Tuning a nanobody against an AsnC/Lrp ligand-binding domain

The surface this nanobody covers is a helix lying beside a β-strand on the ligand-binding domain of a bacterial AsnC/Lrp transcription regulator. The helix presents hydrophobic and polar side chains, while the strand offers backbone hydrogen-bonding groups and several acidic residues. All structures here are computed rather than measured, so every effect on binding is a prediction.

Target: MATKAYILIKVKAGRTKDVLQALKRLAGVEQAHSCFGRPDIIMFITVGDERALSDVVITKIHQVEGVEETDTHIVADT

Starting nanobody: QVQLVESGGGLVQPGGSLRLSCAASGISIKNAPPGWYRQAPGKQRELVARSLTEGNIDYADSVKGRFTISRDNDKSTVYLQMNSLKPEDTAVYYCNILYSVGGGSRYRSSWGQGTQVTVSS

Computed backbone of the complex, before any changes:
């Protein structure tokens, strides 16, 4: 069963546009938007399971230069 | 304040070995999965090796069987053993500590300044 999550992302000042473009290229990303205020970017992602979600966050999102923090909220369907 | 200092880089011939070290201060690495990334000139930073939370290790395909990540939690130090080095391994190598705040759903990144590895005849 697929895992869906909202990921709130803090980025280094001045990096929001570049980080947003890089995040949109990741597999499973359904939406990504920059925000005024906090967070800097909110992203909605669908992946195969929670292990795949952890892998994307740890190895793919945090690999993007300028990503400082992530806060992952797994969708609770009940 | 979390700080990471890499060391152990240098010039080495193809087929040689190097051991990189990353000394972490301001955090216990016991609870923070460490990783190594590299960036060659004109290229994007890429994953080399990362410890995952369940003891699994994610290696880039290009380094599997040649590189080994390890750690010494008592010394707060992360290592990368690099064997059978090739010219394409030439890059600045960065240590990354990705640590959880709030029980594993929130992560922060800390990066070192990097150490140069050059593999050439």
């Amino acid at each position: 069963m697929a895992t869906k999550a909202y990921i709130l992302i803090k980025v280094k000042a001045g990096r929001t546009k570049d980080v947003l473009q890089a995040l949109k290229r990741l597999a499973g990303v359904e939406q990504a938007h920059s925000c005024f205020g906090r967070p800097d970017i909110i992203m909605f992602i669908t992946v195969g399971d929670e292990r795949a979600l952890s892998d994307v966050v740890i190895t793919k999102i945090h690999q993007v230069e300028g990503v400082e923090e992530t806060d992952t909220h797994i969708v609770a369907d009940t | 304040q979390v700080q990471l200092v890499e060391s152990g880089g240098g010039l080495v011939q193809p087929g040689g070995s190097l051991r990189l070290s990353c000394a972490a201060s301001g955090i216990s690495i016991k609870n923070a999965p460490p990783g190594w990334y590299r960036q060659a000139p004109g290229k994007q930073r890429e994953l080399v090796a990362r410890s995952l939370t369940e003891g699994n290790i994610d290696y880039a395909d290009s380094v599997k069987g040649r590189f080994t990540i390890s750690r010494d939690n008592d010394k707060s130090t992360v290592y990368l053993q690099m064997n059978s080095l090739k010219p394409e391994d030439t890059a600045v190598y960065y240590c990354n500590i990705l640590y959880s705040v709030g029980g594993g759903s929130r992560y922060r990144s800390s990066w070192g300044q990097g150490t140069q590895v050059t593999v050439s005849s």

Numbering runs sequentially along each chain, with no antibody scheme. At the start, binder residues 105 to 109 in CDR3 run along the target strand from T72 to E68, and binder R50, L98 and Y107 meet the helix around target I58. Each trial is compared with the working design, the best so far.

Trial 1. We begin with R50->Y in CDR2 and L98->Q, S105->T and R106->Y in CDR3. R50 rests on target I58, L98 on target I58 and H62, S105 pairs with the target T72 backbone, and R106 forms a salt bridge to target D71. The binder is predicted to underperform the starting design by a wide margin. No reliable pose emerges; losing a charge pair and putting a polar group against the helix are both plausible causes.

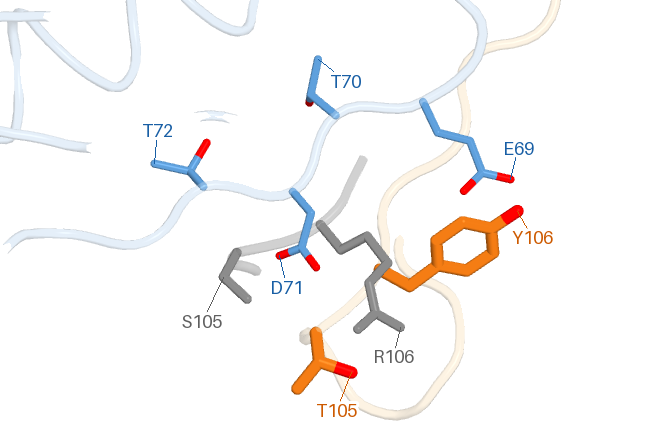
R106->Y and S105->T, overlaid on the earlier pose near target E69, T70, D71 and T72, with old side chains gray, new ones orange and target residues blue. Throughout, dashed lines are the polar contacts of just the one model drawn; a bond that most other predictions lack is treated as absent in the text.

Trial 2. Next come E54->F in CDR2, with R106->Y, R108->Y and S109->M. The first three residues make salt bridges to target R51, D71 and E69 respectively, and S109 pairs with the target E68 backbone. Modelled binding drops sharply. The placement is uncertain, but giving up three charge pairs together may be too much.

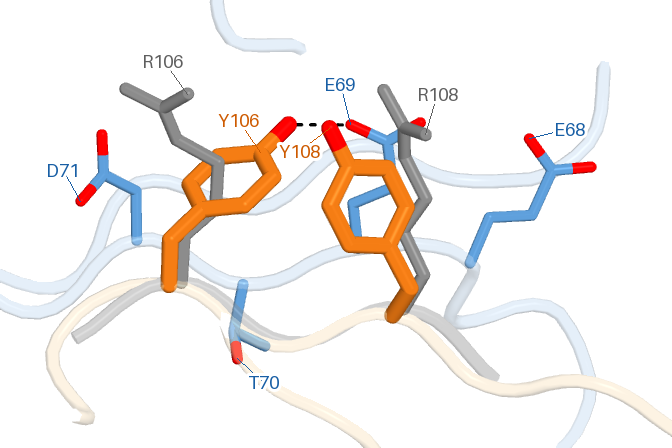
R106->Y and R108->Y beside target E68, E69, T70 and D71.

Trial 3. This variant combines L52->Y in CDR2 with L98->M, S105->T and S109->Y. L52 grazes target T59, L98 sits against the helix, and the serines pair with the target strand. It is predicted to bind worse. Without a dependable pose, I cannot single out a cause.

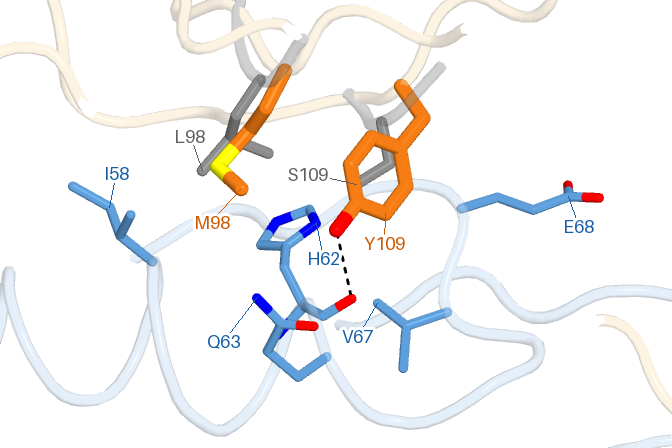
S109->Y and L98->M near target I58, H62, Q63, V67 and E68.

Trial 4. P33->V changes a CDR1 residue with no steady target contact. Carrying it, the binder is predicted to bind far better, and this becomes the working design. V33 settles against target I58, while binder R50 gains hydrogen bonds to target Q63 and the T59 backbone. Valine probably supplies a useful hydrophobic contact, and removing the proline may also let neighbouring residues seat better.

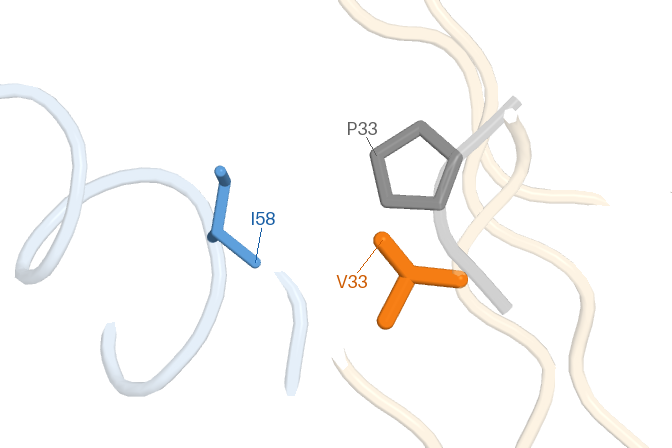
P33->V beside target I58.

Trial 5. S109->R replaces a serine that now hydrogen-bonds to target H62 as well as the E68 backbone. The binder underperforms the working design in the prediction. Arginine keeps the strand pairing and bonds to the target H62 backbone, but the binder's framework R45 loses its packing and salt bridge with target E65. A second positive charge nearby may disturb that pair.

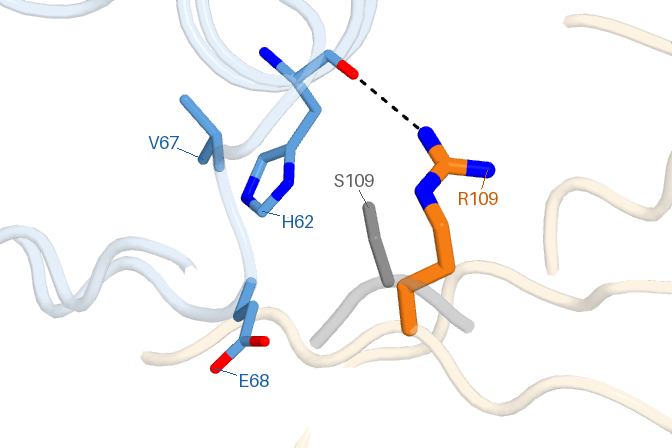
S109->R with target H62, V67 and E68.

Trial 6. L52->I alters a residue that only brushes target I58 and T59. Predicted binding holds steady, and the swap is set aside. Isoleucine packs against target T59, apparently a tolerable fit that adds little by itself.

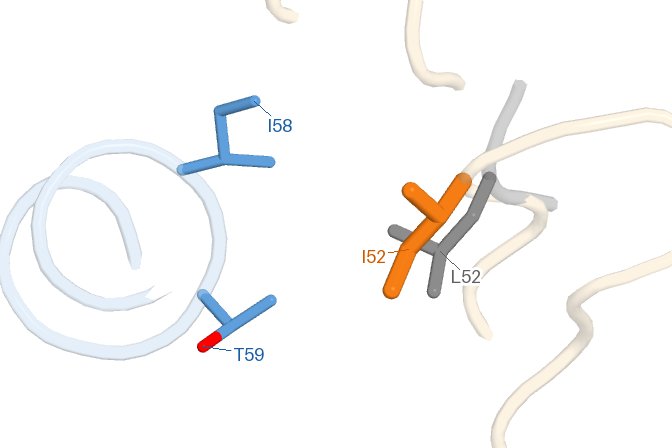
L52->I beside target I58 and T59.

Trial 7. Here we have P34->L in CDR1, with L52->Y, Y107->L and S109->T. P34 has no stable contact and L52 only light ones; Y107 covers target V57, I58 and H62 and pairs with the T70 backbone, while S109 bonds to target H62 and E68. The variant is expected to bind much worse. It has no well-defined pose, so the contacts offer no explanation.

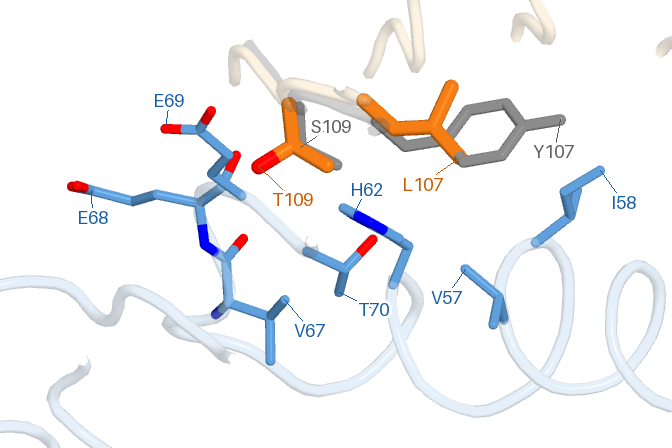
Y107->L and S109->T, overlaid on the earlier pose near target V57, I58, H62, E68 and T70.

Trial 8. L52->Y and S109->T return, joined by Y107->F and, in CDR3, G103->N. G103 makes no lasting contact, L52 skims the helix, and Y107 and S109 each touch both helix and strand. The binder is predicted to bind worse than the working design. F107 and T109 preserve their predecessors' contacts, and Y52 lies on target I58 and T59, but binder V33 loses target I58 and binder R50 loses target T59. The bulky tyrosine may crowd them out, though it is not tested alone.

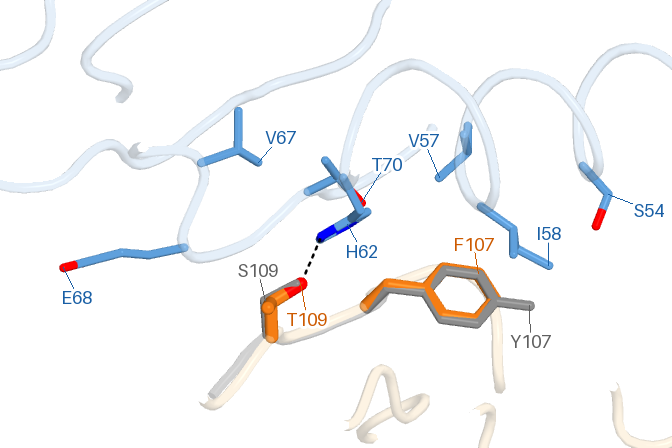
Y107->F and S109->T near target V57, I58, H62, E68 and T70.

Trial 9. The swaps are K30->R in CDR1, L52->Y, S105->Y and Y107->L. K30 has no steady partner, L52 brushes the helix, and S105 and Y107 pair with target T72 and T70. The predicted result falls far below the working design. The binder shifts: Y105 now pairs with target I74 and L107 with target T72, a slip of two residues along the strand. Y52 reaches target D55 and I58, while binder V33 and R45 lose their contacts. The new register seems a poorer fit, whichever swap causes it.

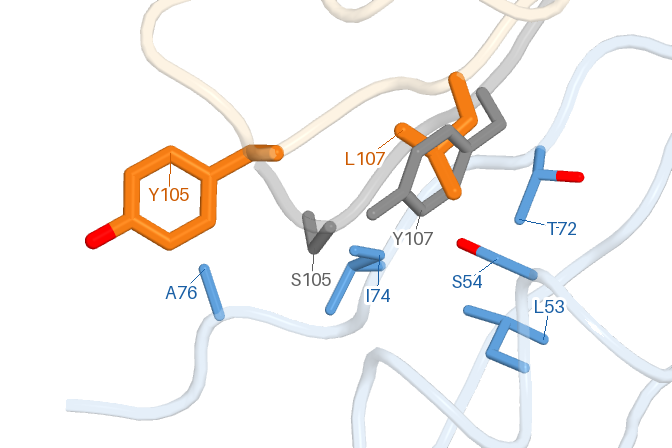
Y107->L and S105->Y near target L53, S54, T72, I74 and A76, with the old binder overlaid on the new pose.

Trial 10. R50->V replaces the arginine that lies on target T59 and hydrogen-bonds to its backbone and to Q63. Binding drops in the model. Valine scarcely reaches target T59, and binder V33 and Y107 lose target I58 and V57 respectively. A short, nonpolar side chain probably cannot steady this side of the helix.

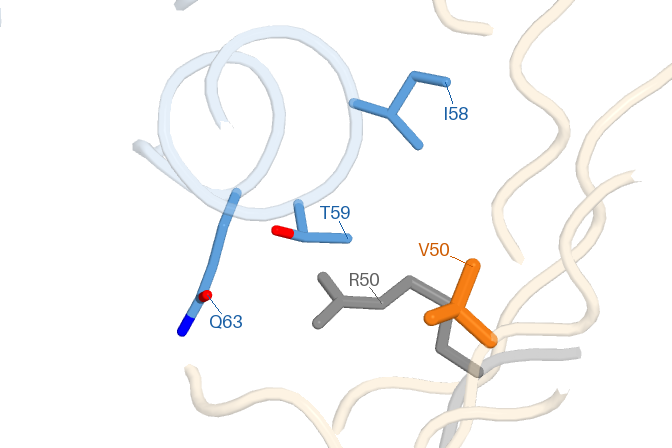
R50->V with target I58, T59 and Q63.

Trial 11. R108->Y changes a residue that both packs against target E69 and forms a salt bridge with it. The variant is predicted to bind about as well and is not kept. Tyrosine retains the packing, so this charge pair appears dispensable. Binder V33 also loses target I58 without evident cost, suggesting that this contact is not the whole of valine's benefit.

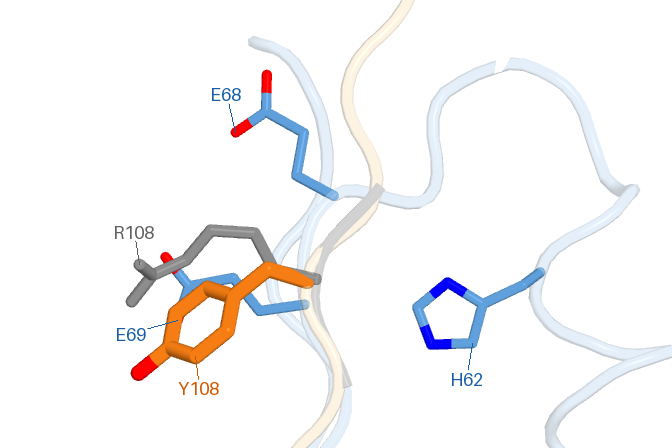
R108->Y near target H62, E68 and E69.

Trial 12. L98->F, V101->I, S105->N and R106->K all fall in CDR3. L98 touches target I58 and H62, V101 has no steady contact, S105 pairs with target T72, and R106 now lies on target D71 and bridges to E69. With these, the binder is predicted to bind far worse. N105 adds packing on target T72 and I101 grazes target E69, but K106 makes no salt bridge. F98 keeps its helix contacts, while binder V33 and Y107 lose target I58 and R50 loses its bond to target T59. Crowding by phenylalanine and the missing charge pair could both contribute.

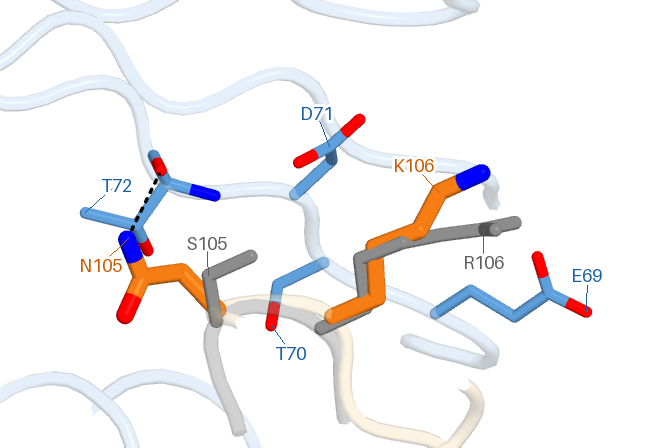
S105->N and R106->K along target E69, T70, D71 and T72.

Trial 13. Y107->L on its own replaces the ring covering target V57, I58 and H62. The binder is predicted to perform like the working design, which stays unchanged. Leucine keeps target H62 and the backbone bond to T70; binder S105 gains a hydrogen bond to target D71 as R50 loses one to target T59. A smaller hydrophobic side chain seems sufficient, so this swap alone does not explain trials 7 and 9.

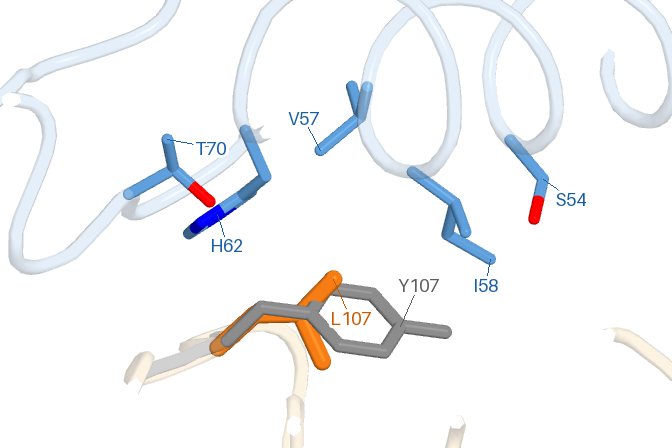
Y107->L near target S54, V57, I58, H62 and T70.

Trial 14. L52->I comes with S100->P, S105->Y and S109->L in CDR3. L52 brushes the helix, S100 has no steady contact, S105 pairs with target T72, and S109 bonds to target H62 and E68. Modelled binding rises, and all four enter the working design. Y105 adds packing on target T72 and I74, I52 rests on target T59, and the strand pairing survives. L109 lacks the bond to target H62, and binder R45 and R50 lose polar links to target E65 and T59. Extra packing, or loop stiffening by the non-contacting P100, may outweigh those losses, but no single swap can take the credit.

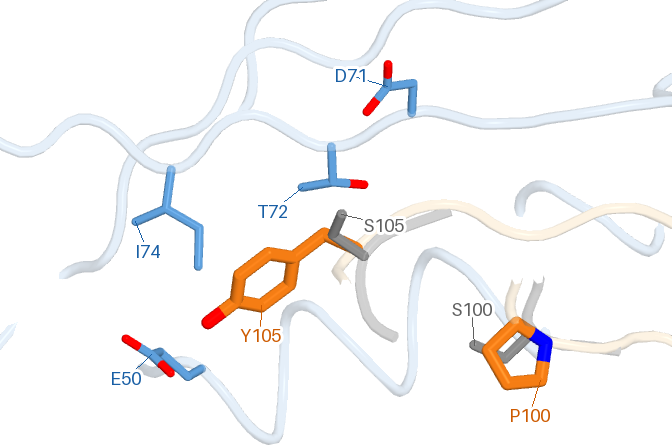
S105->Y and S100->P near target E50, D71, T72 and I74.

Trial 15. We now take R50->S, I52->N, Y105->R and R106->Y. R50 only skims the helix at this point, I52 touches target T59, Y105 covers target T72 and I74, and R106 bridges target E69 and D71. The variant is predicted to bind much worse. No trustworthy pose results; as in trials 1, 2 and 12, R106 is removed, though again in company.

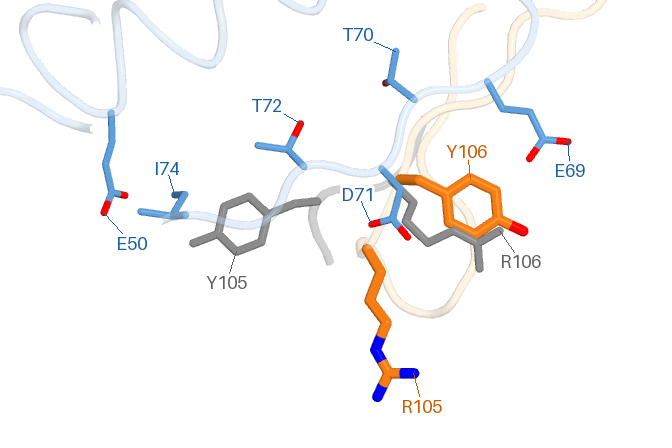
R106->Y and Y105->R, overlaid on the earlier pose near target E69, D71, T72 and I74.

Trial 16. R108->Y is repeated in the new background, where the arginine still packs and forms a salt bridge with target E69. The binder is expected to bind like the working design, and arginine stays. Tyrosine again lies against target E69, supporting the idea that packing suffices here.

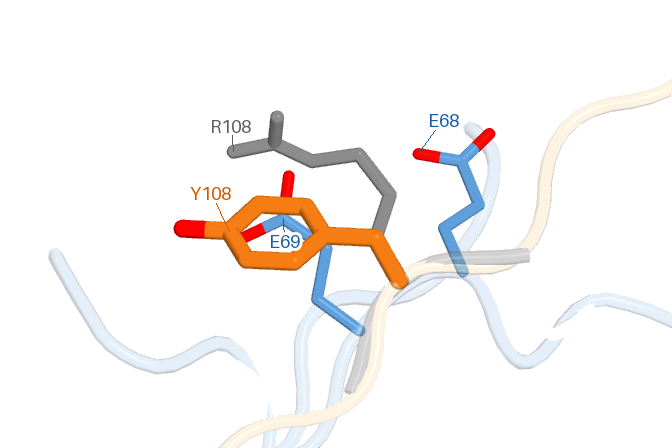
R108->Y beside target E68 and E69.

Trial 17. The set is N31->D in CDR1, N56->D in CDR2, G103->N and Y107->G. Only Y107 has steady contacts, on the target helix and the T70 backbone. The binder falls far short of the working design in the prediction, with no clear pose. Glycine removes the hydrophobic side chain and may loosen the strand, while added negative charge may suit this acidic surface poorly.

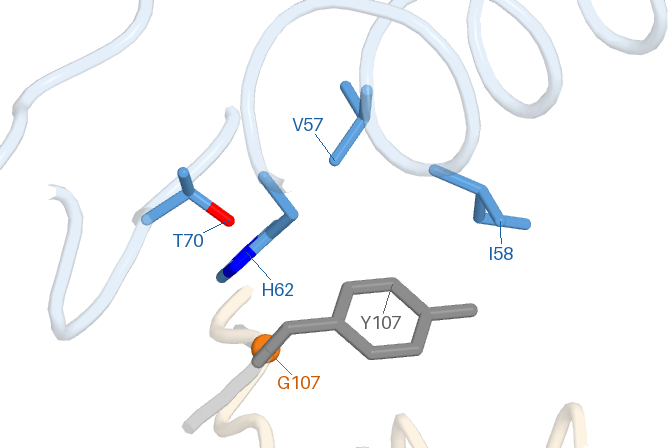
Y107->G near target V57, I58, H62 and T70.

Trial 18. Y105->H changes the ring lying over target T72 and I74. Predicted binding is about level, so tyrosine remains. Histidine keeps the backbone bond and packing at target T72 but loses I74, which suggests that contact is optional.

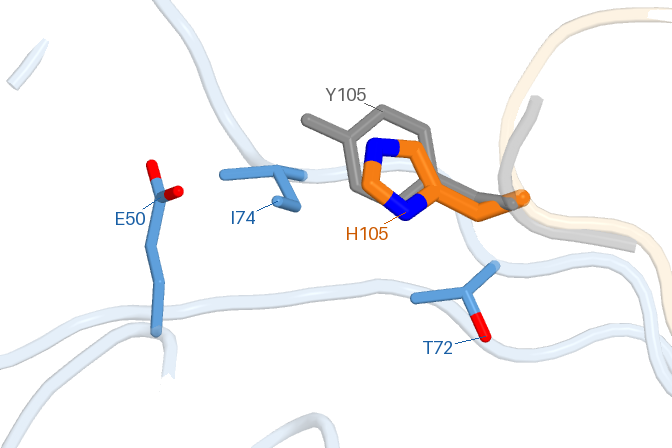
Y105->H near target E50, T72 and I74.

The best design overall comes from trial 14 and carries P33->V, L52->I, S100->P, S105->Y and S109->L. It is predicted to bind far better than the start, with moderate confidence in the modelled interface.

Final nanobody: QVQLVESGGGLVQPGGSLRLSCAASGISIKNAVPGWYRQAPGKQRELVARSITEGNIDYADSVKGRFTISRDNDKSTVYLQMNSLKPEDTAVYYCNILYPVGGGYRYRLSWGQGTQVTVSS

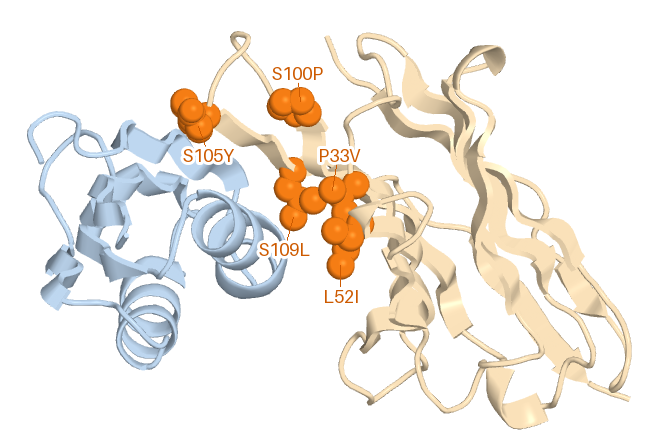
The final complex, with the target pale blue, the binder pale orange and side chains that differ from the start as orange spheres.

For this target, the predictions favor a CDR3 whose residues 105, 107 and 109 pair by backbone with target T72, T70 and E68, backed by hydrophobic side chains on the helix. Valine at binder 33, against target I58, is the clearest single gain. Alongside it, the models favor leucine at 98, tyrosine or leucine at 107, and isoleucine or leucine at 52 near target T59. On the strand, binder 105 accepts tyrosine or histidine, 108 arginine or tyrosine, and 109 leucine, the last accompanied by proline at 100. Arginine is worth keeping at 106, facing target E69 and D71, although that evidence comes only from combined swaps.

The predictions disfavor shortening binder R50 to valine and placing arginine at 109. More tentatively, since they never appear alone, avoid tyrosine at 52, replacements for L98, glycine at 107, and combinations that shift the strand out of register.